# Mutating a minibinder against a Nitratiruptor protein

The target is the formylmethanofuran dehydrogenase subunit E domain-containing protein from an unclassified Nitratiruptor.

Target sequence: MEYPKFFDQVESITMYDPLSDFLGAFENGLVDIHYKDIALFAGHSCPTVAGCYLMAKIGLQKLFPDTLPRRGEIEVHVSGARDEGVNGVIGNTLAYICGVNDESGFKGIGPKFDRSNKLFFSKGFSSQVRLKRIDTQKHIDLSYDPSIVPPHPQMKELMQTVLMGKGGIEERKKFQTLWQERVAKILLNKELWSQLVQIH

Starting binder sequence: GSEEEEKIKDKLFDLLYDFWSHGNYDSEKITEKAMEIISDYKKNYDPSDDELYEVIEFFDFLYTFLFISHFNLFKYLQ

Predicted starting complex, target first:
Amino acid sequence: MEYPKFFDQVESITMYDPLSDFLGAFENGLVDIHYKDIALFAGHSCPTVAGCYLMAKIGLQKLFPDTLPRRGEIEVHVSGARDEGVNGVIGNTLAYICGVNDESGFKGIGPKFDRSNKLFFSKGFSSQVRLKRIDTQKHIDLSYDPSIVPPHPQMKELMQTVLMGKGGIEERKKFQTLWQERVAKILLNKELWSQLVQIH
Amino acid sequence: GSEEEEKIKDKLFDLLYDFWSHGNYDSEKITEKAMEIISDYKKNYDPSDDELYEVIEFFDFLYTFLFISHFNLFKYLQ
């Protein structure tokens, strides 16, 4: 599987996964979630998926300042409706990172390792996303503003050409390059992260 | 399609691109503005059902691509 090289420049999100530890899937339950894994799960790499990485990277560090984030023991709350805008992508992608799901998730082993009923939409709070620790009930509220890194000025014309089935291989390649260039700027310019992701 | 159809598609593209490029996915406002454009198209050019369907399918396609969310503008035609 080949992908843009900048994917490998993005720091992983290191987490402790108690279920994986218990079942021996990953050594000592240590998992490293890479941006390429996130993009593979989502099915694409776009400003929204990049935002999910940022919100998780920033939010989990704040929520777990002295320990690794505990995968499967975090609730993901999305303020808006699941079928509106990008809310579904945000919720599902953050749930993947955090190792949780809606009612369809793994029900656990006895009283432990339940991954279900930990992804919620339509919660109506003022920010966009809430990540909540199950062990302490502490939470962090986050909002993502991709407009801090606007698309390339040529993207409007290229997108119209490509999406309307016009243009050739050269236009499609340039569209792809500029599309991923914006994603790279979001993911790699850490000096912009405090503007891209607002903590409430 | 006709020259008028292409112009309306351009207006709808401009609408969706402006919202998307600014990170604004207020679907209610997008719908309101899209329906204003569609209403003007119907009044000023009296398009055939096929021409109107092409414009709406184009909008729904773009919305789905840009916002990674299904949209059905047809349900607002009454």

Every structure and binding outcome described here is computed, not measured.

## Trial 1: W20Y and F65W

W20Y and F65W swap aromatic side chains in the starting binder, our initial baseline. W20, on helix 1, rests against target P151, M159 and W179, while F65, on helix 3, meets target L163 and W179.

Adding both mutations should make binding weaker. The variant has no reliable modelled placement, so its contacts are unknown. Shrinking one ring and enlarging the other may spoil their shared fit around target W179.

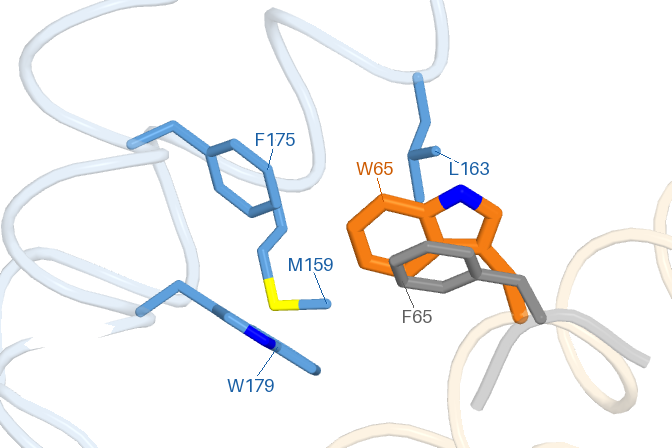
F65W near target M159, L163 and W179, with the old side chain gray, the new one orange and target residues blue. In every panel, a dashed line is a polar contact in that particular model; the text follows the consensus of the predictions, so the two can differ.

## Trial 2: D10V, F58N and I68V

Binder D10, on helix 1, hydrogen-bonds to target Q160. Binder F58, on helix 3, covers target M164, and loop residue I68 touches target H44 and V89.

After D10V, F58N and I68V, the binder is predicted to roughly match the baseline, which stays. V68 keeps the isoleucine's partners, but V10 only grazes target Q160 and M164, and N58 only grazes M164. The original contacts at 10 and 58 may therefore contribute little.

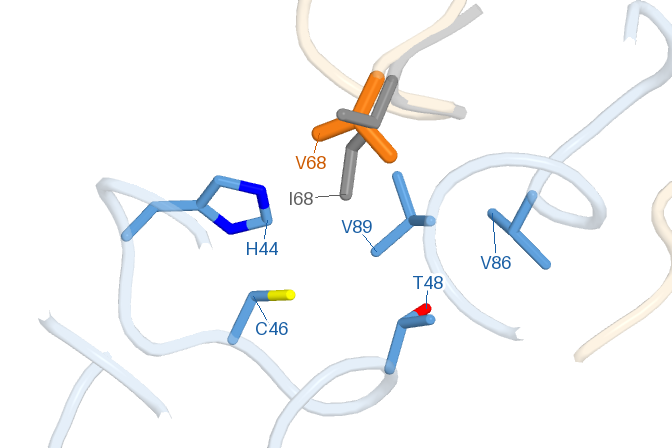
I68V beside target H44, V86 and V89.

## Trial 3: Y17H and F67Y

On binder helix 1, Y17 lies along target M155, K156 and M159 and hydrogen-bonds to the K156 backbone. On helix 3, F67 just brushes target G85 and V86.

The Y17H/F67Y variant, set against the baseline, is predicted to be a much weaker binder. Its position on the target is uncertain. Histidine, shorter and more polar, may cover the methionines poorly, although F67Y could share the blame.

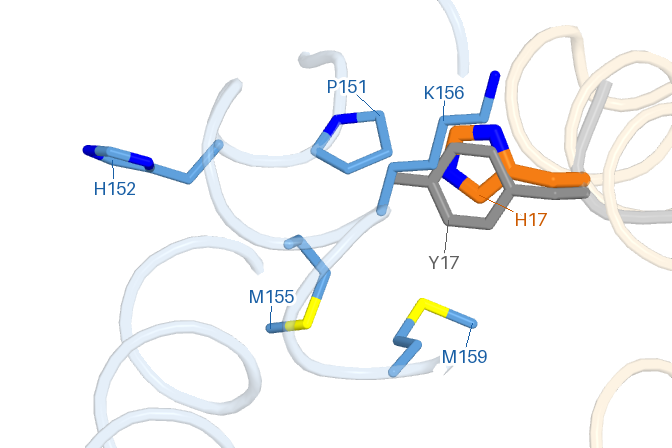
Y17H near target M155, K156 and M159.

## Trial 4: W20M and Y25F

W20M replaces the binder's ring against target P151, M159 and W179 with a flexible chain. Y25F removes the hydroxyl from a loop residue touching target V86.

For this variant, the interface is expected to bind worse, and no dependable arrangement emerges. Methionine is hydrophobic but may be unable to replace tryptophan's broad, rigid face. The hydroxyl's role cannot be judged separately.

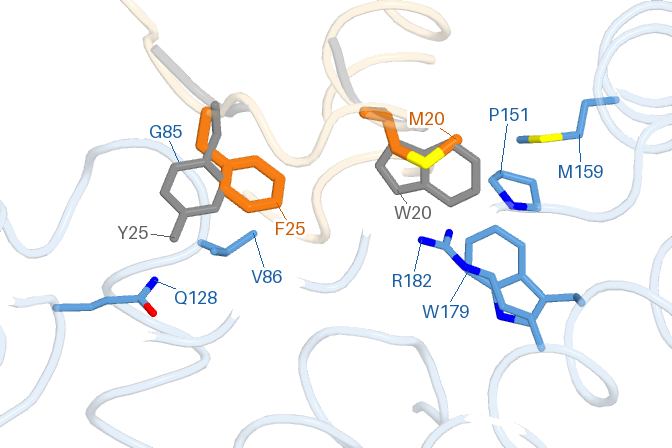
W20M and Y25F near target V86, P151, M159 and W179.

## Trial 5: I68Q

I68Q puts a polar amide in the loop after binder helix 3, where isoleucine touches target H44 and V89.

Within the binder, this change increases predicted affinity, and the variant becomes the baseline. Q68 keeps target V89 and trades H44 for V86. Neighboring binder F67 now forms a backbone-to-backbone hydrogen bond with V86. Glutamine, unbranched near its backbone, may let this segment settle more comfortably against the target loop.

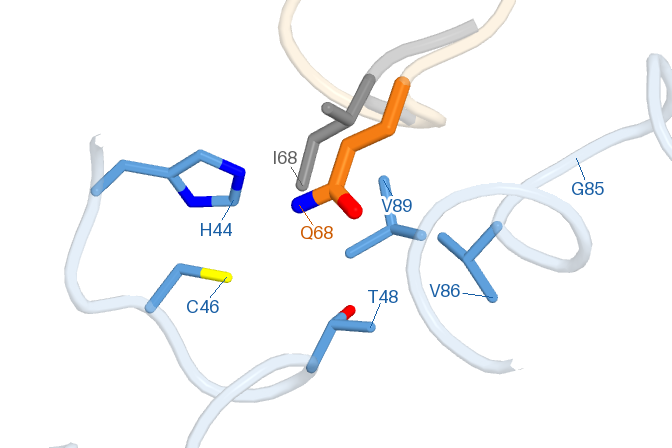
I68Q among target H44, V86 and V89.

## Trial 6: E6D

E6D shortens an acidic side chain on binder helix 1 that has no lasting contact with the target.

The model suggests that E6D leaves affinity about where it was, and the baseline stays. D6 makes no lasting contact either. Keeping the same charge outside the interface probably changes little that the target encounters.

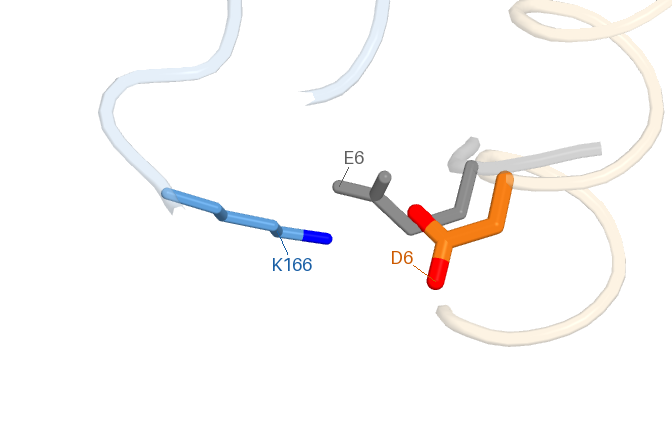
E6D shown with target K166.

## Trial 7: L66Y and Q68R

Binder L66, on helix 3, touches target M159, and binder Q68 sits against target V86 and V89.

Adding L66Y and Q68R should make binding much weaker. Y66 still meets M159, R68 keeps only V89, and binder F67 gains contact with target G85. However, binder Y17 and S69 lose their hydrogen bonds to the backbones of target K156 and G85, respectively. The bulkier replacements may push the binder out of register.

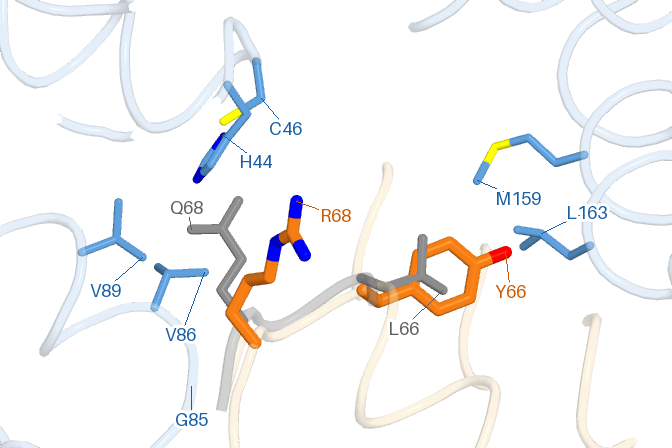
Q68R and L66Y near target V86, V89 and M159.

## Trial 8: W20R and S27N

Binder W20 lies against target P151, M159 and W179, while S27, on binder helix 2, hydrogen-bonds to target E84.

After W20R and S27N, the binder is predicted to show a large loss in affinity. The complex is too uncertain to assign contacts. Burying arginine's charge among nonpolar residues is a plausible cause, though asparagine could also disturb the bond to E84.

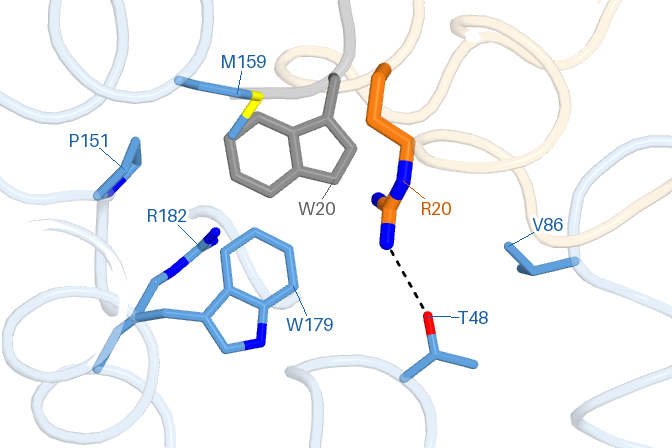
W20R near target P151, M159 and W179.

## Trial 9: G23N and F65G

G23N adds a side chain to a binder loop that skims target P146 and S147. F65G removes the ring that, in this baseline, touches target M159, L163 and W179.

Set against the baseline, this variant is a weaker binder in the prediction. N23 meets target P146 and hydrogen-bonds to the target Y144 backbone, and binder Y25 reaches target G85, but G65 has no stable contact. Losing the ring, and placing flexible glycine in a helix, probably outweighs those gains.

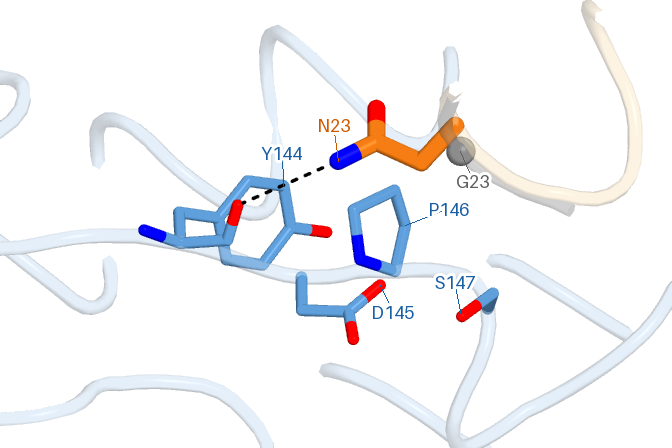
G23N beside target Y144, P146 and S147.

## Trial 10: W20V and F58Y

W20V shrinks the binder residue facing target P151, M159 and W179. F58Y adds a hydroxyl to the ring over target M164.

For this variant, the interface is predicted to bind far worse, with no trustworthy placement. Valine likely leaves a gap. Tyrosine, methionine, arginine and valine at position 20 all accompany predicted losses, which points to a need for tryptophan, although each comes with another mutation.

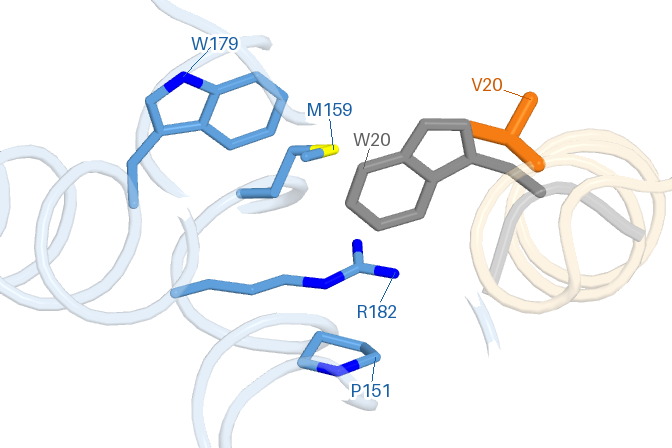
W20V near target P151, M159 and W179.

## Trial 11: Y25L and F67V

Y25L and F67V remove aromatic rings near target V86. Binder Y25 touches that residue, and binder F67 hydrogen-bonds to it through their backbones.

Together, these changes decrease the binder's predicted affinity. L25 still touches V86, but V67 meets target G85 and lacks the backbone bond. Binder S69 shifts its hydrogen bond from the backbone of target G85 to that of D83. Valine's branching close to the main chain may disturb the alignment here.

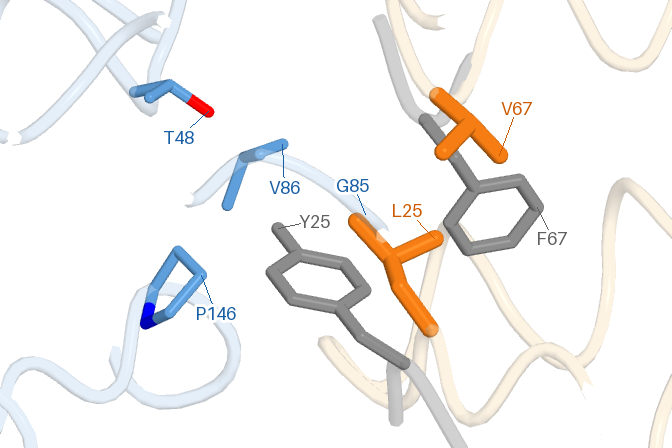
Y25L and F67V around target G85 and V86.

## Trial 12: Y17F, F65W and L66T

Y17F, F65W and L66T alter binder residues that all touch target M159. Y17 also meets target M155 and K156, bonding to the latter's backbone, and F65 also meets target L163 and W179.

The model suggests that these mutations leave affinity far lower than before. Both rings keep their neighbors and F17 adds target P151, but its hydrogen bond is gone and T66 loses contact. Binder S69 also loses its bond to target G85. Binder S21, H22 and Y25 gain contacts with target R182, S147 and G85, respectively, which may reflect a shifted, poorer fit.

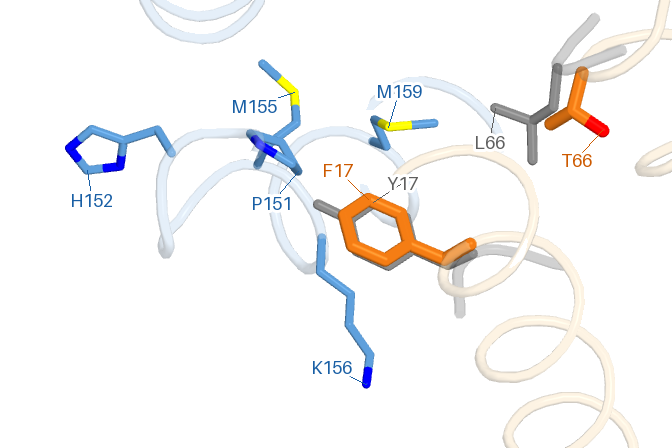
Y17F and L66T near target M155, K156 and M159.

## Trial 13: F67P

F67P places proline near the end of binder helix 3, where F67 shares a backbone hydrogen bond with target V86.

Adding F67P should make binding much weaker. P67 barely reaches target G85 and V86, and the bond disappears. Binder F65 loses target W179 and binder Q68 loses target V89, while binder D14, S21 and Y25 gain contacts. Proline restricts the backbone and lacks an amide hydrogen, so it probably distorts this whole segment.

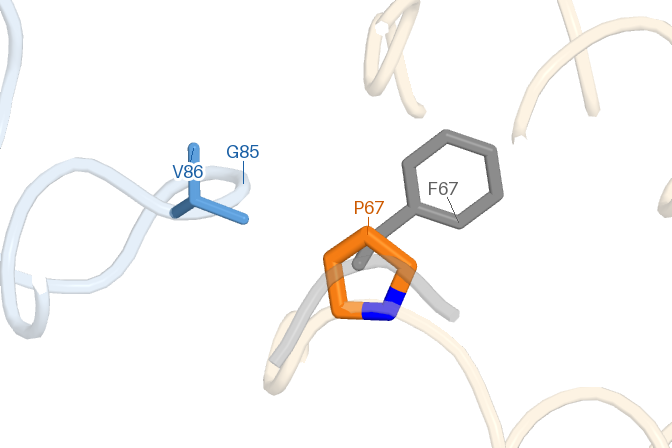
F67P beside target G85 and V86.

## Trial 14: G23S and T64S

Binder G23 makes only glancing contact with target P146 and S147. Binder T64, on helix 3, has no persistent target contact.

After G23S and T64S, the binder is predicted to gain affinity, and both mutations enter the baseline. S23 rests against target P146 and hydrogen-bonds to the target S147 backbone, while S64 remains outside the interface. The new loop contacts are the likelier explanation, though neither mutation is tested alone.

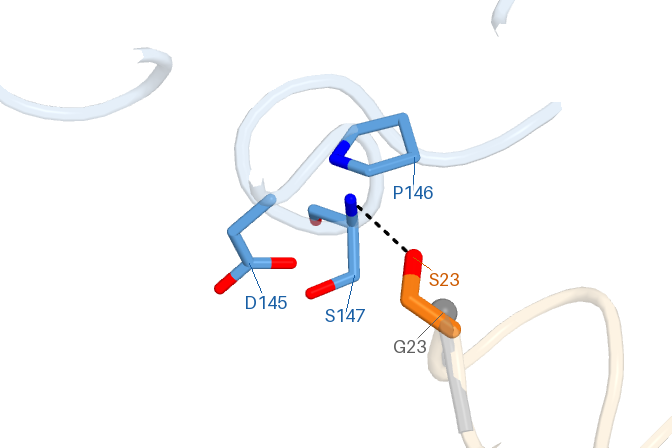
G23S beside target D145, P146 and S147.

## Trial 15: I8A, Y53Q and L62V

I8A, on binder helix 1, and Y53Q, on helix 3, change residues without regular target contacts. L62V shortens a helix 3 side chain that grazes target L163.

Set against the baseline, this variant is predicted to be a stronger binder, and all its mutations carry forward. V62 makes fuller contact with L163, while A8 and Q53 still have no regular contacts. Smaller side chains may let the helices seat more closely, but credit cannot be assigned to any one mutation.

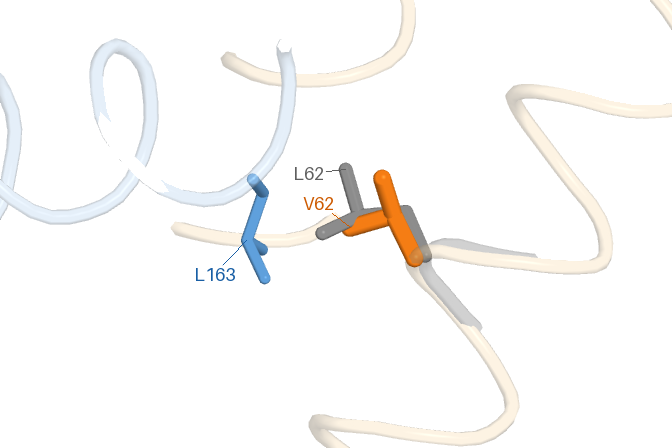
L62V beside target L163.

## Trial 16: D10S

D10S removes the charge from the binder helix 1 residue that hydrogen-bonds to target Q160.

For this variant, the interface is expected to bind much as before, so the baseline stays. S10 keeps the hydrogen bond. Together with the valine in trial 2, this suggests a tolerant position that needs no charge.

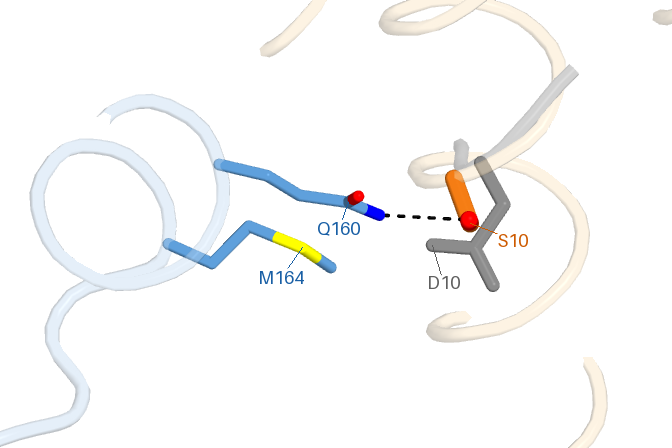
D10S near target Q160 and M164.

## Trial 17: F61Y, F67L and S69A

On binder helix 3, F61 touches target L163 and F67 shares its backbone bond with target V86. In the following loop, binder S69 touches target G85 and hydrogen-bonds to its backbone.

F61Y, F67L and S69A together decrease predicted affinity, so the baseline stays. Y61 keeps L163 and adds a hydrogen bond to its backbone, and L67 preserves the V86 bond. A69 still touches G85 but loses the hydrogen bond. The missing serine hydroxyl is a plausible, unisolated cause.

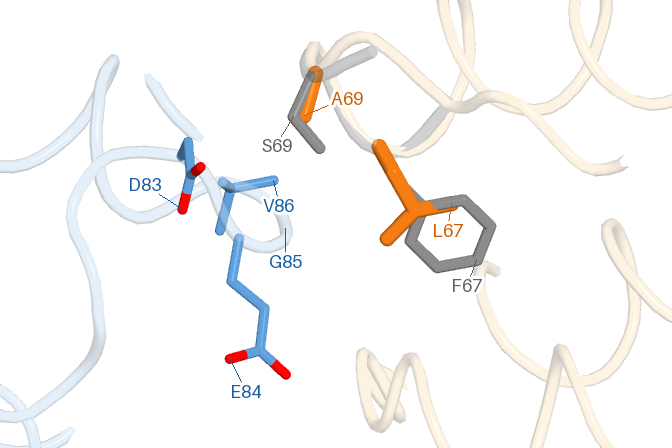
S69A and F67L beside target G85 and V86.

## What this target wants

The best design comes from trial 15 and carries I8A, G23S, Y53Q, L62V, T64S and I68Q. It is predicted to bind far better than the starting binder, with a confidently modelled interface.

Final binder sequence: GSEEEEKAKDKLFDLLYDFWSHSNYDSEKITEKAMEIISDYKKNYDPSDDELQEVIEFFDFVYSFLFQSHFNLFKYLQ

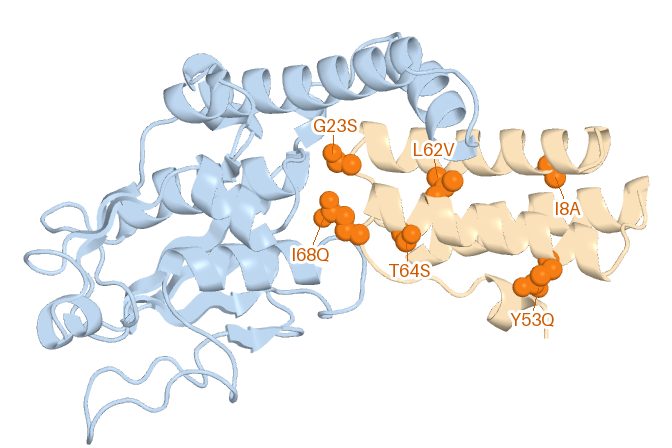
The final complex, with the target pale blue, the binder pale orange and side chains that differ from the start as orange spheres.

The predictions favor a hydrophobic core over target P151, M155, M159, L163 and W179, formed by binder F13, Y17, W20, F61, V62, F65 and L66. They favor keeping tryptophan's broad ring at 20, tyrosine's hydroxyl at 17, phenylalanine at 65 and leucine at 66, although this evidence comes from combined mutations.

Around that core, they favor neutral polar side chains. Binder S23 hydrogen-bonds to target D145 and the S147 backbone, and binder S69 to the target G85 backbone. Binder Q68, the only predicted improvement isolated by a single mutation, fits against target T48, V86 and V89. Binder Y25 on target V86, S27 with target E84, and the untested salt bridge from binder D14 to target K156 also persist.

Binder positions 6 and 10 appear tolerant. The predictions argue against shrinking or charging the core's aromatic residues, adding bulk at 66 and 68 together, and above all placing proline at 67, whose backbone pairs with target V86.